# Mutational analysis of a nanobody designed against aspartate racemase

The target was aspartate racemase from Enterobacterales.

Target sequence: MNDACVRPEWVGVIATQGTLEAGWYQHRLAQQDIEVVVPTEEELTQWFVPGCYAVKRGALKEGGEWLSLQANALFARGAQKLVLACTEVPVALEAVNAPFRHLTFDPAQALAERCSQLWQITR

Starting nanobody, numbered sequentially along the chain: QVQLQESGGGLVQAGGSLRLSCAASGYTFSNLSFGWYRQAPGKEREFVAAILSVGPTGYADSVKGRFTISRDNAKNTVYLQMNSLKPEDTAVYYCAAHNLSDPYGQYWGQGTQVTVSS

Co-folded model of the target and the binder:
């Protein structure tokens, strides 16, 4: 086949190490033919954790910069949309007015409302 | 729009030091976050260090304590000071800039080769 074919839906999941190790999002999304891209352990340590910690300290712009690096790495690996499974992430991305916020979804909404239908709304 | 040019690469003996520079133009330097990435032959590009527009820095575990990222807003330049170099540090090093206000977000330099001989 070739790059003219539409790829399967690819979704990045931003979550804690423990959540990703549990595999719940990966399993549920795979049941719907959605490919899942997750942070590496190094990315979690270097970007996600410091980003979330900055949010907890009230340093929202710092958090937004770290978490935007995490988001961009998932996009670079093929994610088309992101599930934000940590409440700090939306707050931080809003604080920096991240341009990809319309491609982000909370986990309850993404799983309950069929992810592909919701994601088509953000076109 | 943002243009980045790396310099300072070269051949160095293990245990030695090298400083990379990344000159940035085409946007307001103080509003950008910067990073250094590296890619060894046959490997994926990996994160090395970042410096945020608001100041904080971060490092990959493999370089922590040996490498220091810094920025000089007056010279529109980002630096990577690399000490205690090892053969495993051999790679092409890329400067990257991140503009949070731009939907395409990230800009890359052309890279500079660092070769660490044993």
């Amino acid at each position: 086949m070739n790059d003219a074919c539409v790829r399967p839906e690819w979704v990045g999941v931003i979550a804690t190490q423990g959540t990703l190790e549990a595999g719940w999002y990966q399993h549920r999304l795979a049941q719907q033919d959605i490919e899942v891209v997750v942070p590496t352990e190094e990315e979690l340590t270097q970007w996600f954790v410091p980003g979330c910690y900055a949010v907890k300290r009230g340093a929202l712009k710092e958090g937004g910069e770290w978490l935007s690096l995490q988001a961009n790495a998932l996009f670079a690996r093929g994610a088309q949309k992101l599930v934000l499974a940590c409440t700090e992430v939306p707050v931080a991305l809003e604080a920096v007015n991240a341009p990809f916020r319309h491609l982000t979804f909370d986990p309850a909404q993404a799983l309950a409302e069929r992810c592909s239908q919701l994601w088509q709304i953000t076109r | 729009q943002v243009q980045l040019q790396e310099s300072g690469g070269g051949l160095v003996q293990a245990g030695g030091s090298l400083r990379l520079s990344c000159a940035a133009s085409g946007y307001t330097f103080s509003n950008l976050s910067f990073g250094w990435y590296r890619q060894a032959p046959g490997k994926e590009r990996e994160f090395v260090a970042a410096i945020l527009s608001v100041g904080p820095t971060g490092y990959a575990d493999s370089v922590k304590g040996r490498f220091t990222i810094s920025r000089d807003n007056a010279k529109n330049t980002v630096y990577l000071q690399m000490n205690s170099l090892k053969p495993e540090d051999t790679a092409v090093y890329y400067c990257a800039a991140h503009n949070l206000s731009d939907p395409y977000g990230q800009y890359w330099g052309q890279g500079t080769q660092v070769t660490v001989s044993s």

All structures and binding changes described here came from computational prediction, and none was measured.

## S33A and H98Y

The predicted effect of S33A and H98Y on binding, judged against the starting design, was neutral. The binder's S33, in CDR1, had hydrogen-bonded to the target's E65, whereas alanine only grazed E65 and L69. In CDR3, tyrosine exchanged the hydrogen bond from H98 to the target's N72 for packing against L69. New packing may have offset the lost bonds, but neither mutation was adopted.

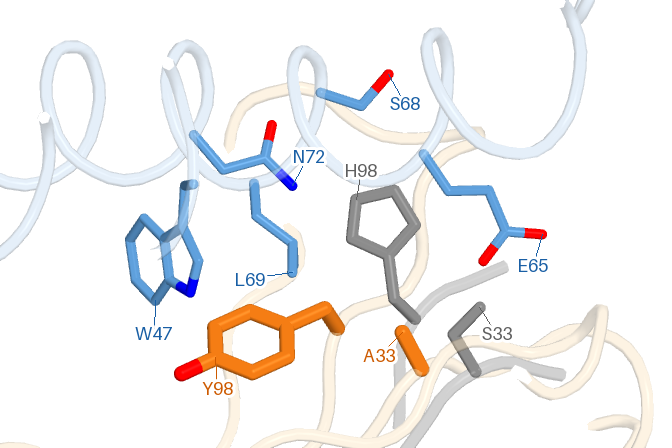
H98Y and S33A near the target's E65, L69 and N72, with old side chains in gray, new ones in orange and target residues in blue. Here and below, any dashes link polar atoms that lie close in one sampled model; the text follows the consensus of the predictions, so the two can differ.

## G58N and S101R

For G58N and S101R, the predicted outcome was a gain of affinity. In CDR2, G58 had scarcely reached the target's W66, while asparagine packed against it and hydrogen-bonded to the backbone of T45 and Q46. In CDR3, S101 had made no stable contact, while arginine reached the target's backbone at V96 and N97 and lay against P99.

Both side chains carry donors suited to backbone carbonyls, which probably outweighed the loss of hydrogen bonds from the binder's Y59 and H98. Their separate contributions were unresolved, and the pair became the working design.

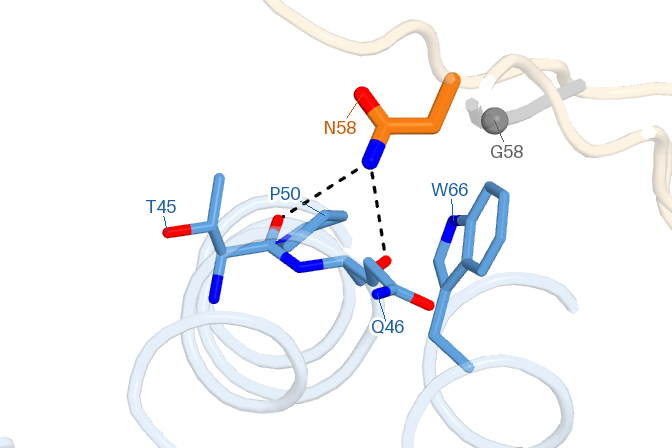
G58N beside the target's T45, Q46, P50 and W66.

## P56D and H98I

With P56D and H98I in place, the binder was expected to bind far more weakly. P56 in CDR2 had rested on the target's E62. Aspartate formed a salt bridge with the target's R57 and a hydrogen bond to W66, but brought negative charge close to E62. Isoleucine at 98 packed on the target's L69, as histidine did in the working design. Repulsion and the loss of proline's rigidity may have outweighed the new bonds, although H98I could also have contributed. The mutant was discarded.

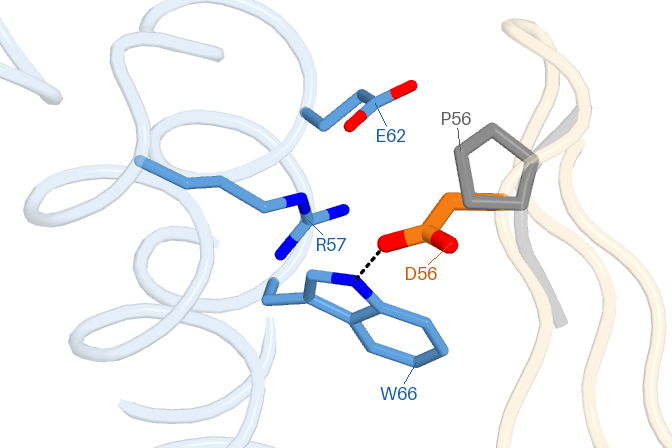
P56D among the target's R57, E62 and W66.

## L52V and R101P

Relative to the working design, L52V and R101P caused a large reduction in predicted binding. L52 in CDR2 had spanned the target's E62, E65 and W66, and the shorter valine no longer reached E62. Proline at 101, which has no hydrogen-bond donor, lost the bonds to the target's V96 and N97 and only brushed P99. Either loss could have mattered, and neither mutation was kept.

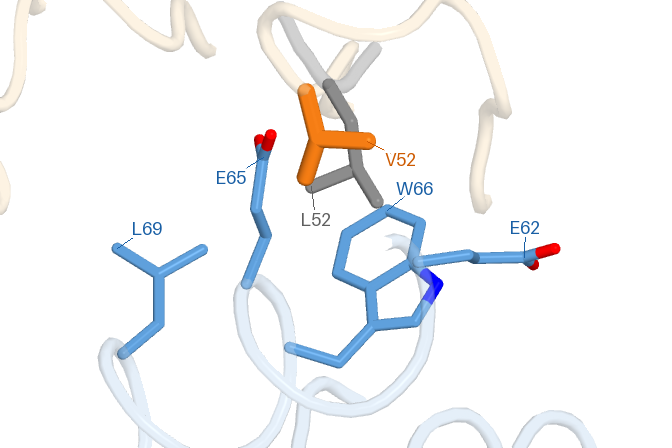
L52V facing the target's E62, E65, W66 and L69.

## R101I

The predicted outcome of R101I alone was a loss of affinity. Isoleucine made no bonds to the target's V96 and N97 backbone and little contact with P99, and the binder's F47 also lost its packing on the target's W47. Hydrophobic bulk apparently could not replace arginine's reach and donors, so R101 stayed.

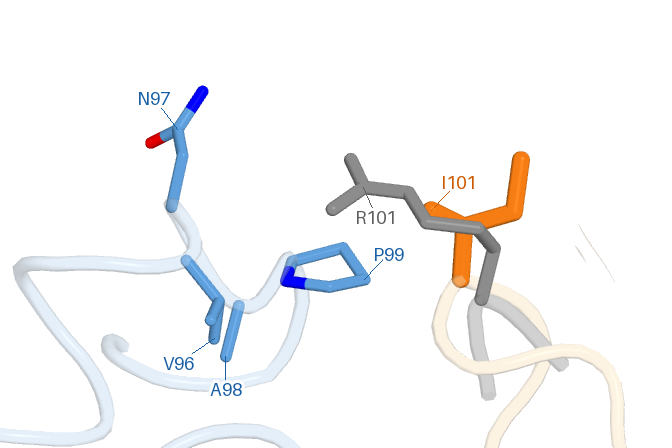
R101I beside the target's V96 to P99.

## L52M and P103G

Carrying L52M and P103G, the binder was predicted to bind much more poorly. Previously, L52 had packed against the target's E62, E65 and W66, and P103 in CDR3 against its F75. The mutant could not be placed reliably, so its contacts offered no explanation. Both replacements add flexibility, a possible cost, and the pair was set aside.

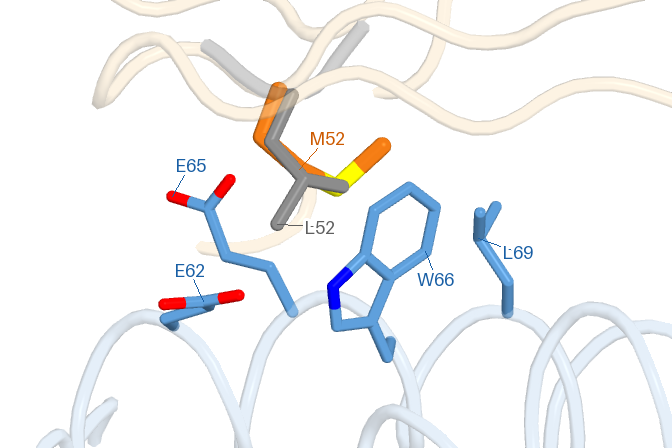
L52M with the target's E62, E65, W66 and L69.

## S53A and P103E

The modelled effect of S53A and P103E was a reduction in binding. Alanine at 53, in CDR2, kept the backbone hydrogen bond to the target's E65 but lacked serine's hydroxyl for a second. Glutamate at 103 gave up proline's packing on the target's F75 and merely skimmed P99. New contacts from the binder's Y37, N58 and Y59 to the target's W47 and Q46 seemingly did not compensate, and the working design was unchanged.

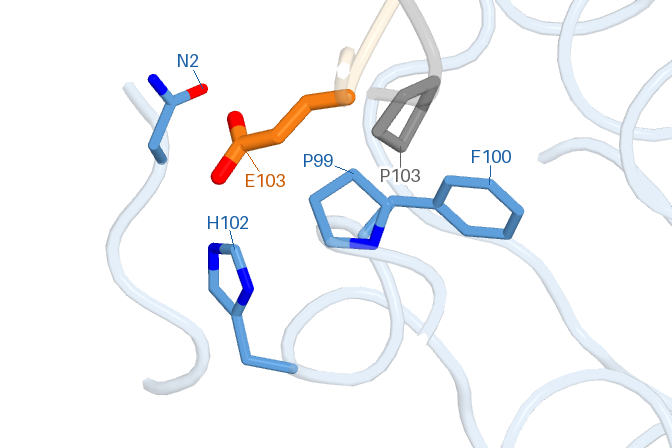
P103E near the target's P99, F100 and H102, with the old binder laid onto the new pose.

## Y104R

For Y104R, the prediction was essentially no change in affinity. This CDR3 tyrosine had only lightly touched the target's F75 and A76, and arginine found no lasting partner. The position appeared peripheral in this design, and tyrosine was retained.

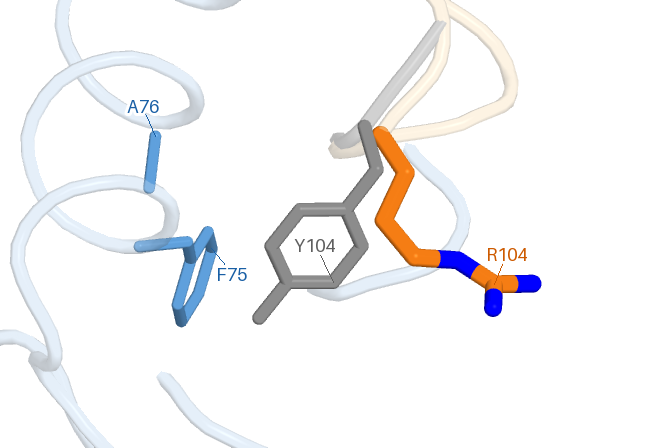
Y104R near the target's F75 and A76.

## H98Y

With H98Y alone added to the working design, the binder was expected to bind better. Both residues packed on the target's L69, so the contacts did not explain the gain, although the larger ring may cover leucine more fully. Unlike in the first mutant, S33 was intact and H98 had no bond to the target's N72 left to lose. Either difference might account for the contrast. H98Y joined G58N and S101R in the working design.

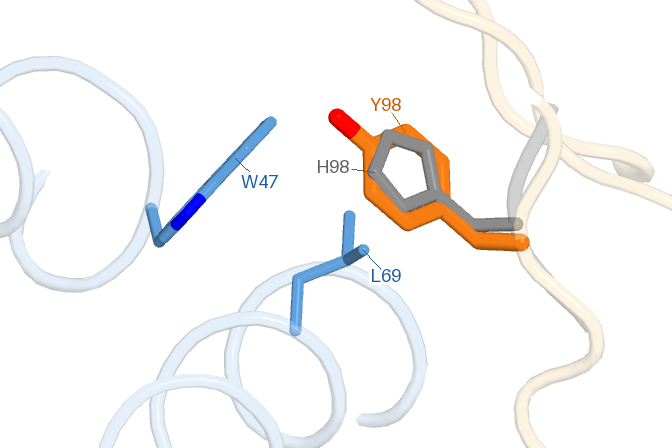
H98Y beside the target's W47 and L69.

## R101V

Judged against the updated working design, R101V reduced predicted binding. Like isoleucine, valine lost the hydrogen bonds to the target's V96 and N97 and hardly met P99. This again suggested a need for a long side chain with donors, and arginine was kept.

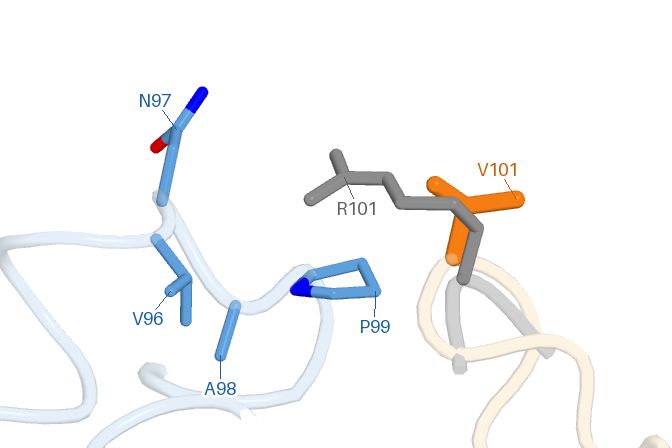
R101V next to the target's V96 to P99.

## T57A and R101D

A loss of affinity was the computed outcome of T57A and R101D. In CDR2, threonine and alanine at 57 both made only marginal contact with the target's W66. Aspartate at 101, short and unable to donate to carbonyls, lost the bonds to the target's V96 and N97 and most contact with P99. R101D was thus the likelier cause, though it was not isolated, and both mutations were dropped.

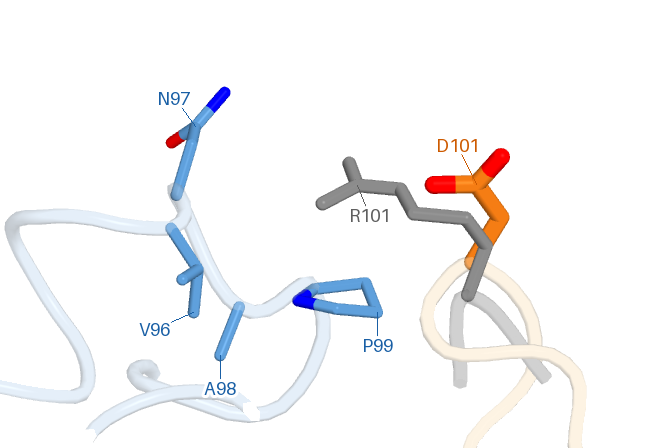
R101D alongside the target's V96 to P99.

## T57F and Y98D

With T57F and Y98D, the binder was modelled as binding far less well. T57 had been at the edge of the target's W66 and Y98 against its L69, but the mutant's position was too uncertain to assign contacts. A charge beside leucine or excess bulk at 57 might have been responsible. The mutant was not retained.

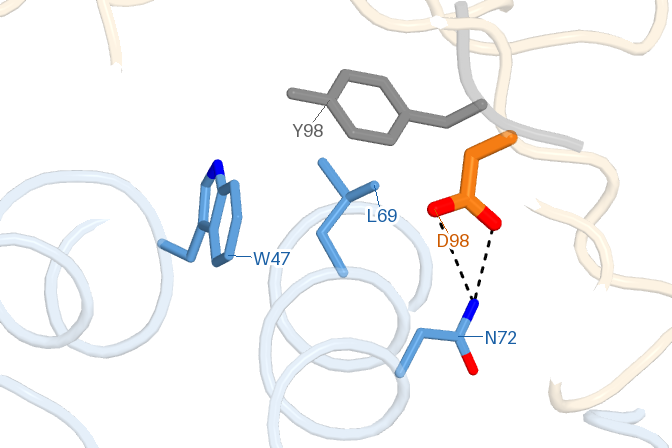
Y98D with the target's W47, L69 and N72.

## N58S and Y98D

The effect of N58S and Y98D was a steep reduction in predicted binding. N58 had bonded to the target's Q46 backbone and packed on W66, which the shorter serine might struggle to do, while Y98D again removed the ring from the target's L69. No dependable complex emerged to test these ideas. Two large losses sharing Y98D cast suspicion on it without proving it responsible, and the working design stood.

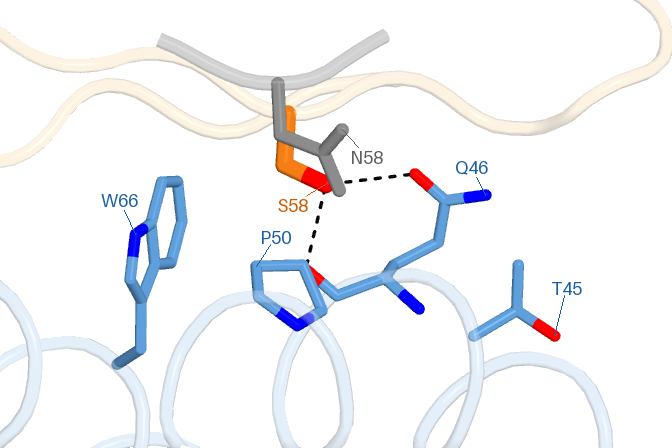
N58S with the target's T45, Q46, P50 and W66.

## Y98V

For Y98V, the predicted outcome was lower affinity. Valine still packed on the target's L69, so the loss was not evident from the contacts. Together with tyrosine's advantage over histidine, it suggested that a large aromatic surface suited the site better than hydrophobicity alone. Tyrosine remained.

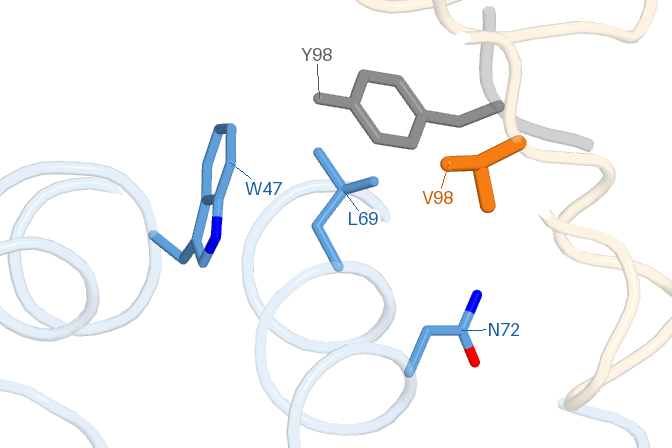
Y98V near the target's W47, L69 and N72.

## S53N

With S53N in place, the binder was expected to bind more weakly. Serine had held the target's E65 through both backbone and side chain, whereas asparagine lost both bonds and made only glancing contact. The site probably required a small donor with the right geometry, and serine was kept.

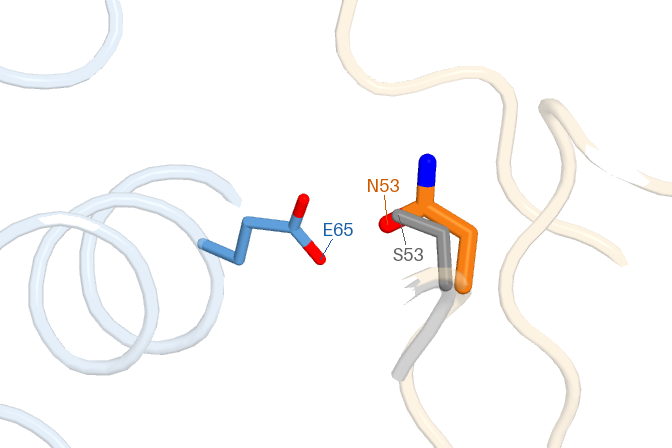
S53N beside the target's E65.

## The resulting design and the target's preferences

The best design carried G58N, H98Y and S101R. It was predicted to bind far better than the starting nanobody, with a confidently modelled interface.

Final sequence: QVQLQESGGGLVQAGGSLRLSCAASGYTFSNLSFGWYRQAPGKEREFVAAILSVGPTNYADSVKGRFTISRDNAKNTVYLQMNSLKPEDTAVYYCAAYNLRDPYGQYWGQGTQVTVSS

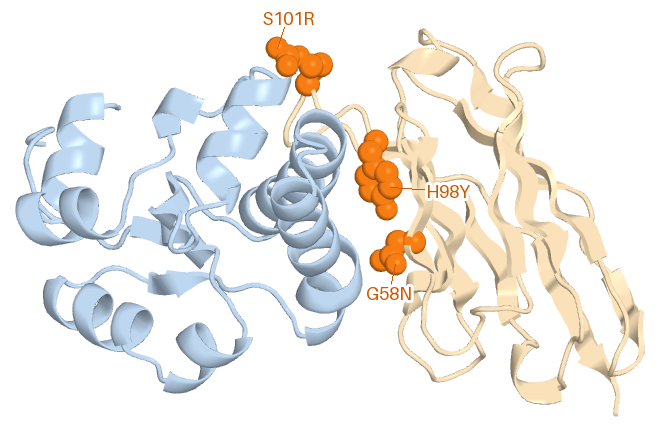
The final complex, with the target in pale blue, the binder in pale orange and side chains differing from the start as orange spheres.

The predictions favored a binder that gripped the target's helices while reaching the neighboring loop. Single mutants gave the firmest evidence, supporting a long donor, arginine, at 101 for the target's V96 and N97 backbone, a large aromatic at 98 against its L69, and a small hydroxyl at 53 for its E65.

Paired mutations more tentatively supported asparagine at 58 for the target's Q46 backbone and W66, leucine at 52 across its E62, E65 and W66, and prolines at 56 and 103 against its E62 and F75. The binder's S33 supplied another bond to the target's E65, while its F47, A50 and L100 added packing along the helices.

The predictions disfavored shorter side chains without donors at 101, valine at 98 and asparagine at 53. Acidic residues at 56, 98, 101 and 103 also seemed best avoided, although each was tested only alongside another mutation.